# Fitting a minibinder to a Rhizobium DUF3052 protein

The chemical problem at this site is a mixed surface. The target, a DUF3052 domain-containing protein from Rhizobium, offers strands bearing aromatic and sulfur-containing side chains, with both acidic and basic residues nearby. Covering nonpolar groups generally pays, whereas stripping water from a charge is costly unless it finds a partner.

Target sequence, possibly a single domain of the protein: MLINVPDGLAEISRFEGFATVERVFPTAPDRQFDYIHVFETHRVALEEMAAALFRVVRPDGMIWISWPKKNSKVPTSITEDALREILLPTGLVDVKVCAIDETWSGLKFMIRKELRNSL

Starting minibinder, 75 residues long: QRRLKTRLAVLIRLSQLEIFLRRIRRKIFPFSEVNIDPEFLKDGIVRVRIYYYDEDGNPEDEVYDLTYEELDRII

The two are predicted to dock like this:
Amino acid sequence: MLINVPDGLAEISRFEGFATVERVFPTAPDRQFDYIHVFETHRVALEEMAAALFRVVRPDGMIWISWPKKNSKVPTSITEDALREILLPTGLVDVKVCAIDETWSGLKFMIRKELRNSL
Amino acid sequence: QRRLKTRLAVLIRLSQLEIFLRRIRRKIFPFSEVNIDPEFLKDGIVRVRIYYYDEDGNPEDEVYDLTYEELDRII
Repeated sequence: MLINVPDGLAEISRFEGFATVERVFPTAPDRQFDYIHVFETHRVALEEMAAALFRVVRPDGMIWISWPKKNSKVPTSITEDALREILLPTGLVDVKVCAIDETWSGLKFMIRKELRNSL
Repeated sequence: QRRLKTRLAVLIRLSQLEIFLRRIRRKIFPFSEVNIDPEFLKDGIVRVRIYYYDEDGNPEDEVYDLTYEELDRII
């Protein structure tokens, strides 16, 4: 599942079985997605979807959150620390950071190991 | 053609491989955890470190430096 993919990165047609850019909805099935990647600039929007991201990712799946780099000139209310403040309380844990391109940073989250066996 | 051109595409492809390996190993070994950790290098090369546990539960890792074309051929 890919959410809010920027136009310059919309070349996802090579990956069959991936959902088009959609928002996470309350009716999405639990524990269904192997890979989730959210591009977001607004902290409040991410806060609103955080619990749903935890609910819909498979126990062994992953969630990438991408936000604009400081020097990209794209306005954002999201920082790396804000991502942790929003997502760690859900039961997710950050495991890796990397640049996605010249504009976007990415931070990878997974469900904490001690929770995976109960899900 | 299905060539990997972006870091996003590489991340997606590696996630598919990680999940596939974990599921296969879960059927055979008590220590089924597999983690693939990419590091993007210059010139279209990605360093792929694969963490797993051997039959006795000892941690192991293997490192491969792959071009995007080479990675594309694995899947």

All structures and binding changes here are computational predictions, and none has been observed experimentally. Each mutant is built on the running best, which is initially the starting design. Target residues are always identified as such, and all others belong to the binder.

## Mutant 1

Basically, p.Leu8Met, p.Gln16Glu and p.Arg26Lys leave predicted binding about where it was, so the starting design stays.

All three sit in the binder's first helix. Leu8 rests against target His37 and Phe39, and the flexible methionine keeps both while also reaching target Ile12. Position 16 has no lasting partner either way. Lys26 gives up the arginine's salt bridge to target Asp60, while Glu33 gains packing against target Lys113. These differences may be minor, or may cancel.

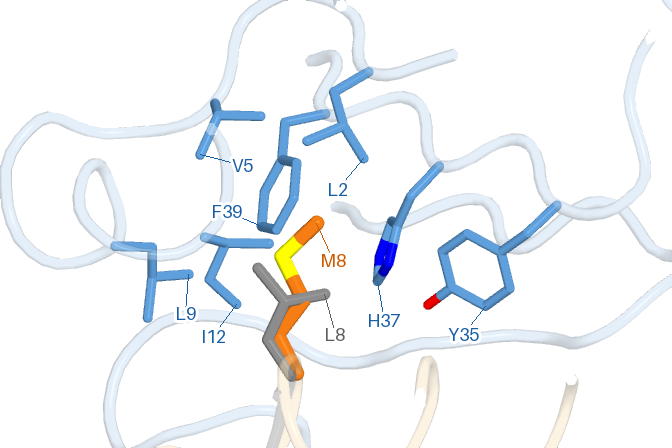
The p.Leu8Met site near target Ile12, His37 and Phe39, with the old side chain gray, the new one orange and target residues blue. Throughout, dashed lines are the polar contacts of just the one model drawn; only those that persist from model to model count as bonds in the text.

## Mutant 2

Introduced into the running best, p.Leu4Glu, p.Arg22Glu and p.Glu33Pro produce a large loss in predicted binding.

The complex cannot be modelled reliably, so only the old contacts offer clues. In the first helix, Leu4 lies against target Phe15 and Arg22 hydrogen-bonds to the backbone of target Asp60. Loop residue Glu33 pairs with target Lys113. Charging a nonpolar contact, setting an acid beside an acid and removing a salt bridge could each hurt.

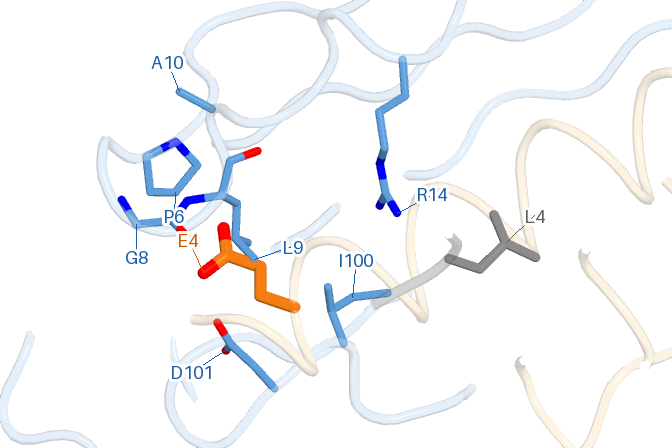
The p.Leu4Glu site, overlaid on the earlier pose, near target Pro6, Leu9 and Asp101.

## Mutant 3

In this mutant, p.Ala9Glu, p.Ile12Pro and p.Asp72Glu render the modelled binder far less sticky toward the target.

No dependable bound structure emerges. In the running best, Ala9 touches target Phe15, Ile12 meets target Phe18 and Tyr35, and Asp72 in the second helix has no steady partner. Proline lacks the backbone NH that a helix needs, so it plausibly distorts the binding helix, although a new charge beside an aromatic ring is also suspect.

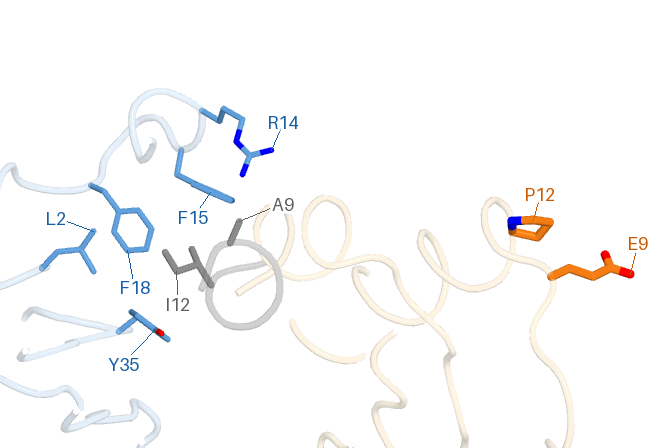
The p.Ile12Pro and p.Ala9Glu sites, overlaid on the earlier pose, near target Phe15, Phe18 and Tyr35.

## Mutant 4

Versus the running best, the mutant carrying p.Lys5Trp and p.Glu18Asp is predicted to bind worse.

Neither residue at position 5 engages the target steadily. Further along the helix, Glu18 grazes target Met62, Lys108 and Met110, but aspartate, one methylene shorter, keeps none of this. Asp37 also stops packing against target Lys96. Lost reach is a reasonable explanation, though the tryptophan's effect cannot be separated out.

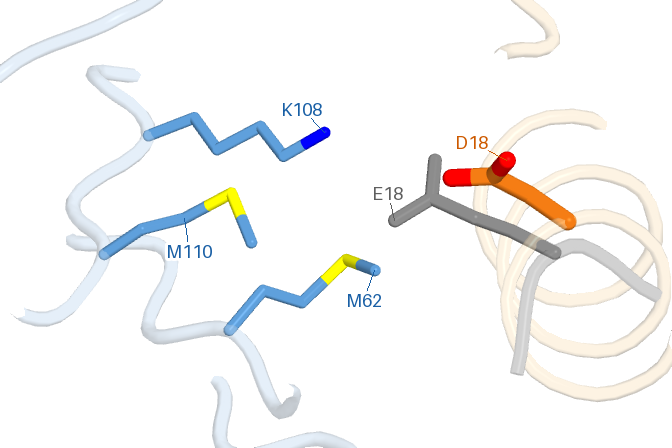
The p.Glu18Asp site with target Met62, Lys108 and Met110.

## Mutant 5

The model says p.Leu4Trp, p.Lys5Glu and p.Ser15Phe greatly weaken the interface.

It finds no convincing placement for this binder. The small Ser15 sits against target Tyr35 and Met62, where a phenyl ring may not fit. Tryptophan also adds bulk where Leu4 meets target Phe15, and position 5 reverses its charge, so crowding at position 15 is only one candidate.

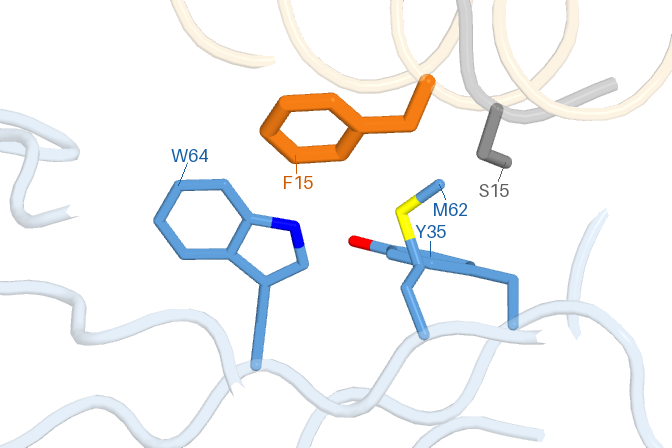
The p.Ser15Phe site with target Tyr35, Met62 and Trp64.

## Mutant 6

Basically, p.Leu11Gln, p.Ser15Phe and p.Arg23Gln push predicted binding sharply downward.

Again Phe15 appears in a mutant whose bound geometry is uncertain, but its companions have liabilities too. Glutamine puts a polar amide where Leu11 leans on target Trp64. At position 23, the same neutral amide cannot replace the arginine's salt bridges to target Asp34 and Asp60.

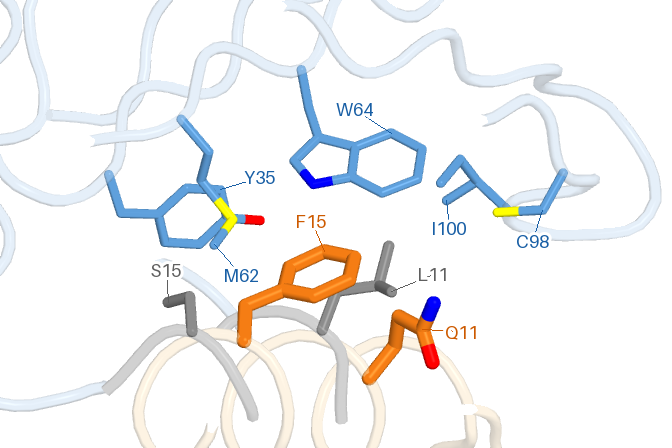
The p.Ser15Phe and p.Leu11Gln sites with target Tyr35, Met62, Trp64 and Cys98.

## Mutant 7

Introduced into the running best, p.Arg3Lys, p.Leu4Ser and p.Ile36Lys produce a steep drop in computed binding.

There is no trustworthy complex to inspect. Arg3 has no steady contact to lose, whereas serine removes most of the nonpolar surface that Leu4 offers target Phe15. Ile36, in the first strand, brushes target Lys108, so a lysine there might add repulsion.

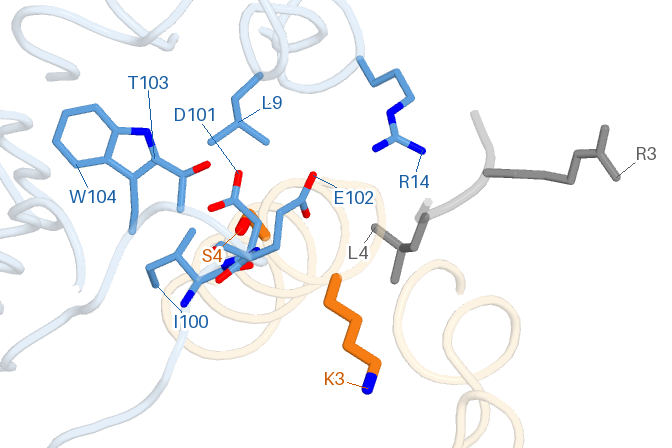
The p.Leu4Ser and p.Arg3Lys sites, overlaid on the earlier pose, near target Leu9, Asp101, Glu102 and Trp104.

## Mutant 8

Here, p.Ser15Gly and p.Ile19Val render the binder stickier in the prediction, and both are carried forward in the new running best.

The two side chains shrink on neighbouring helical turns. Gly15 only skims target Tyr35 and Met62, where serine packed, and Val19 keeps the contact with target Asp34. Meanwhile, Glu18 gains packing against target Met62, and Glu33 against target Lys113. Glycine usually costs helix stability, but less bulk may let this helix seat better. The credit belongs to the pair.

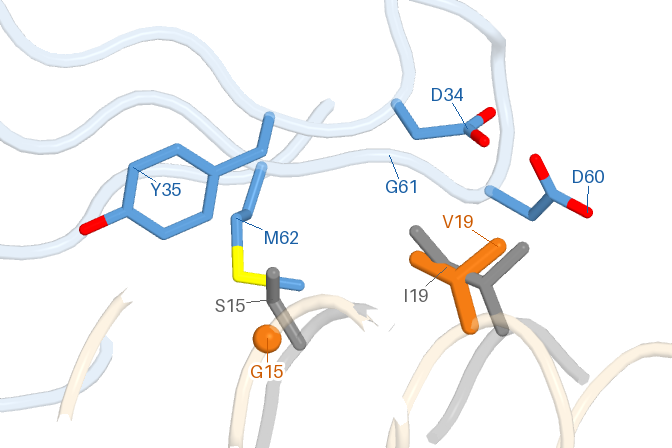
The p.Ile19Val and p.Ser15Gly sites with target Asp34, Tyr35 and Met62.

## Mutant 9

Versus the running best, p.Arg22Lys with p.Phe31His is predicted to bind about equally well, and neither is kept.

Lys22 preserves the arginine's packing and backbone hydrogen bond at target Asp60, suggesting that either long, positive donor can serve, although it lies near the like charge of target Arg116. In the loop, His31 makes glancing contact with target Lys113, where phenylalanine had nothing steady. Binder Ile12 and Arg13 lose their packing against target Phe15.

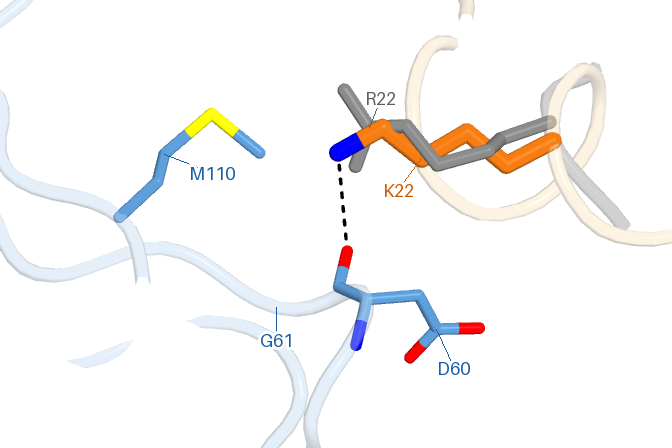
The p.Arg22Lys site with target Asp60, Gly61 and Met110.

## Mutant 10

The model says p.Gln16Phe and p.Glu18Tyr weaken the interface.

Position 16 trades a faint touch on target Phe18 for packing against target Gly17. Tyr18 still meets target Met62, but exchanges the salt bridge to target Lys108 for a hydrogen bond to the backbone of target Asp60. Arg22 switches from that backbone to a salt bridge with the same aspartate, Arg23 loses its bridge to it, and Leu11 leaves target Cys98. The new contacts apparently do not repay this rearrangement.

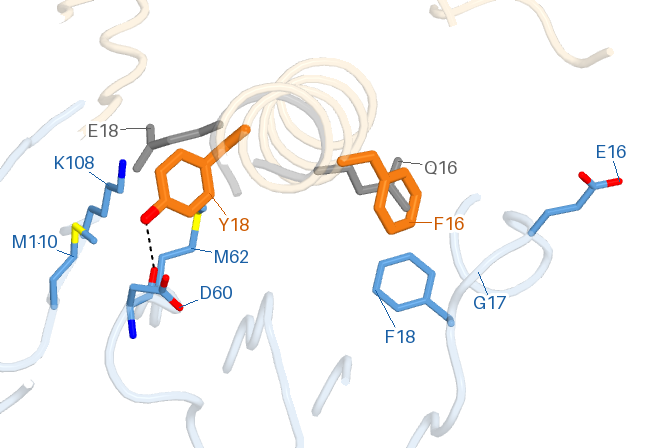
The p.Glu18Tyr and p.Gln16Phe sites with target Gly17, Asp60, Met62 and Lys108.

## Mutant 11

Basically, p.Arg23Tyr and p.Glu33Ala push predicted binding downward.

Arg23 bridges target Asp34 and Asp60, despite lying against target Arg58. Glu33 rests on target Lys113 and pairs with target Arg116. Neither replacement holds a steady contact, and Arg22 also loses packing against target Asp60. The likely cost is the removal of complementary charges at separate parts of the site.

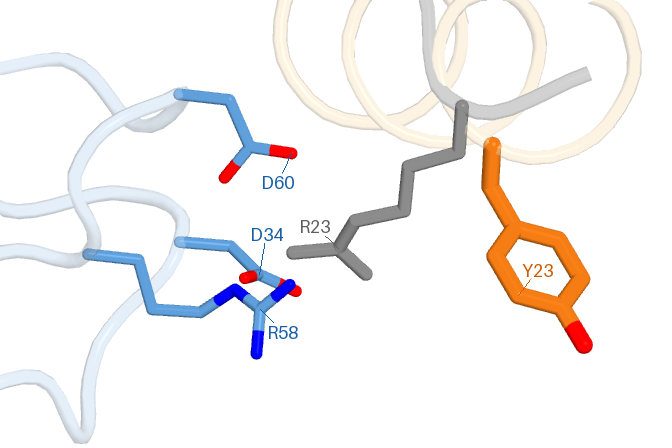
The p.Arg23Tyr site with target Asp34, Arg58 and Asp60.

## Mutant 12

Introduced into the running best, p.Leu11Gln and p.Arg22Thr produce a large loss in modelled binding.

The binder can no longer be placed with confidence. Leu11 covers target Trp64 and Cys98, a surface that probably compensates an amide poorly for shedding water. Threonine is probably too short to reproduce the hydrogen bond from Arg22 to the backbone of target Asp60. Either could dominate.

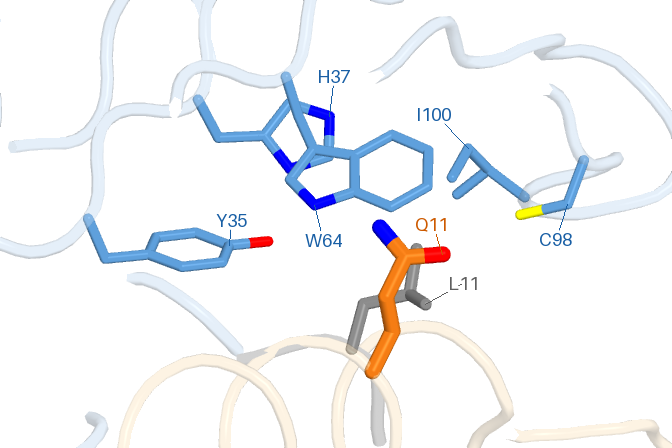
The p.Leu11Gln site with target Trp64, Cys98 and Ile100.

## Mutant 13

Together, p.Gln1His, p.Arg13His and p.Arg23Tyr are predicted to render the binder less sticky.

Position 1 stays disengaged, His13 keeps the arginine's contact with target Phe15, and Gln16 gains packing against target Phe18. The conspicuous loss is again at position 23, where tyrosine abandons target Asp34 and Asp60. With Glu33 retained this time, the case for arginine grows, though it is not tested alone.

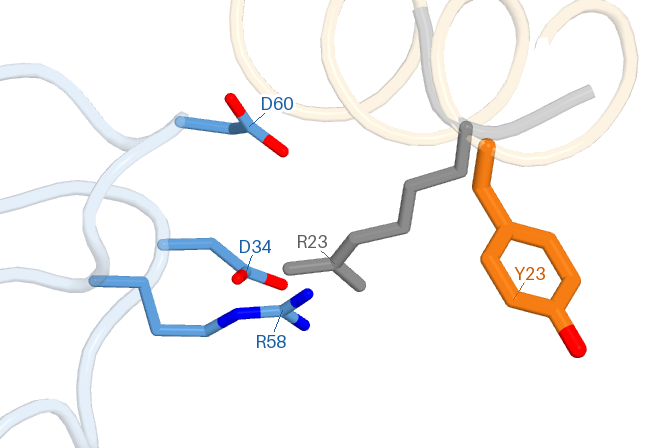
The p.Arg23Tyr site beside target Asp34, Arg58 and Asp60.

## Mutant 14

Versus the running best, p.Glu18Tyr with p.Glu33Trp binds about equally well in the model, so neither is adopted.

Tyr18 again swaps the salt bridge with target Lys108 for a backbone hydrogen bond at target Asp60, packing there and against target Met62. Trp33 only brushes the glutamate's former partners, target Lys113 and Arg116. Arg23 loses its salt bridges, but also escapes the like charge of target Arg58.

Compensation may come from Arg22, which now pairs with target Asp60, and from new hydrogen bonds linking Asn35 and Ile36 to target Lys108. The cost of a lost salt bridge seems to depend on what replaces it.

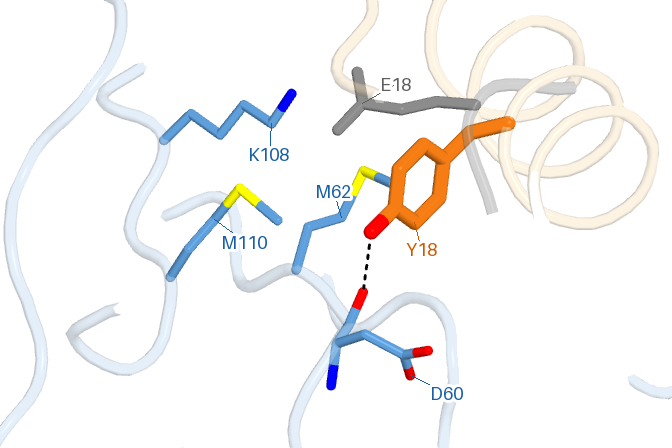
The p.Glu18Tyr site with target Asp60, Met62, Lys108 and Met110.

## Mutant 15

The model says p.Arg23Gln, p.Arg26Val and p.Glu33Thr weaken the interface.

All three remove a charge. Gln23 loses the arginine's salt bridges and merely grazes target Arg58 and Asp60, while Val26 drops a marginal contact with that aspartate. Thr33 hardly reaches target Lys113 and no longer pairs with target Arg116. No new interactions appear, which probably explains the decline.

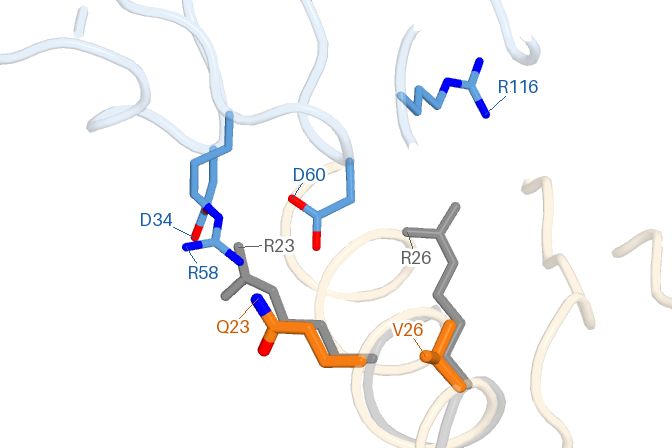
The p.Arg23Gln and p.Arg26Val sites with target Asp34, Arg58, Asp60 and Arg116.

## Mutant 16

Basically, p.Arg2Asn, p.Ile12Val and p.Val48Ile push predicted binding strongly upward, and all three join the running best.

Val12 keeps target Phe18 and Tyr35 but releases target Leu2, Ile12 and Phe15. Asn2 drops a faint contact with target Glu11, and position 48, in the second strand, has no steady target contact before or after.

The gains appear near the start of the first helix, where Arg3 pairs with target Glu102 and Leu4 settles against target Asp101 and Trp104. In exchange, Arg7 loses its hydrogen bond to the backbone of target Ala99, Leu11 leaves target Cys98, and Arg13 leaves target Phe15. This suggests a repositioned helix, perhaps permitted by the smaller valine, but no single mutation can claim the gain.

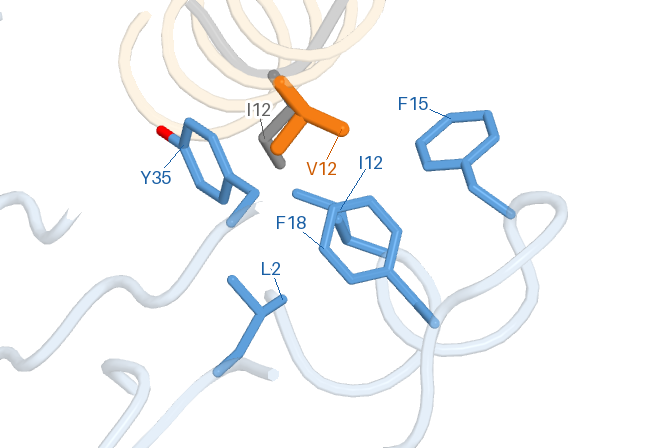
The binder's p.Ile12Val site with target Leu2, Ile12, Phe15, Phe18 and Tyr35.

## Mutant 17

Introduced into the running best, p.Val19Leu and p.Phe31Asp produce a large loss in predicted binding.

Leu19 keeps target Asp34 and adds target Met62, while Asp31 loses a slight touch on target Lys113. Backbone hydrogen bonds form between Arg7 and target Ala99 and between Pro38 and target Lys96. However, Arg3 moves from target Glu102 to target Phe15, and Leu4 leaves target Asp101 and Trp104. The longer leucine may lever the helix back toward its earlier seating, although the new loop charge could contribute.

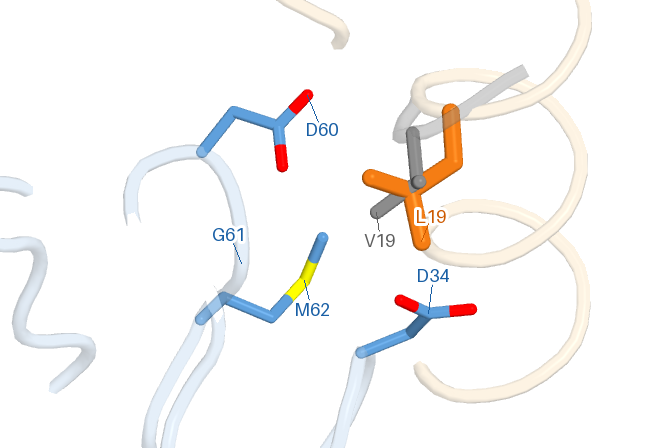
The p.Val19Leu site with target Asp34, Asp60, Gly61 and Met62.

## What this target wants from a binder

The overall best is mutant 16, which carries p.Arg2Asn, p.Ile12Val, p.Ser15Gly, p.Ile19Val and p.Val48Ile. Its interface is confidently modelled, and it is predicted to bind far better than the start.

Final sequence: QNRLKTRLAVLVRLGQLEVFLRRIRRKIFPFSEVNIDPEFLKDGIVRIRIYYYDEDGNPEDEVYDLTYEELDRII

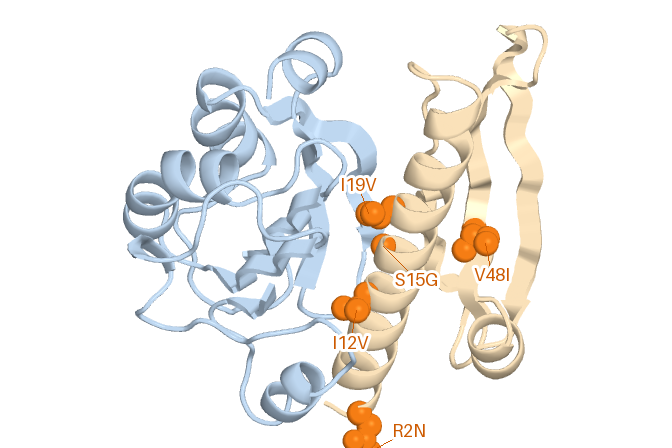
The whole final complex, with the target pale blue, the binder pale orange and side chains that differ from the start as orange spheres.

The predictions favor a helix with an aliphatic face. Leu4 sits among target Pro6, Leu9, Phe39 and Trp104, Leu8 against target Ile12, His37 and Phe39, and Leu11 against target Ile100. Further along they favor compact residues, namely Val12, Gly15 and Val19, although each arrives alongside other mutations. From the first strand, Pro38 and Phe40 together cover target Trp64, Cys98 and Ile100, contacts whose importance is untested.

Around that face, they favor long, complementary charges: Arg3 for target Glu102, Glu18 for target Lys108, Arg23 for target Asp34 and Asp60, and Glu33 for target Arg116. Arginine or lysine at position 22 can reach the backbone of target Asp60.

Judging from combined mutations, the predictions argue against polar residues at positions 4 and 11, proline within the helix, added bulk at 15 and 19, short side chains at 18 and 22, and removing the salt bridges at 23 and 33 with nothing in their place.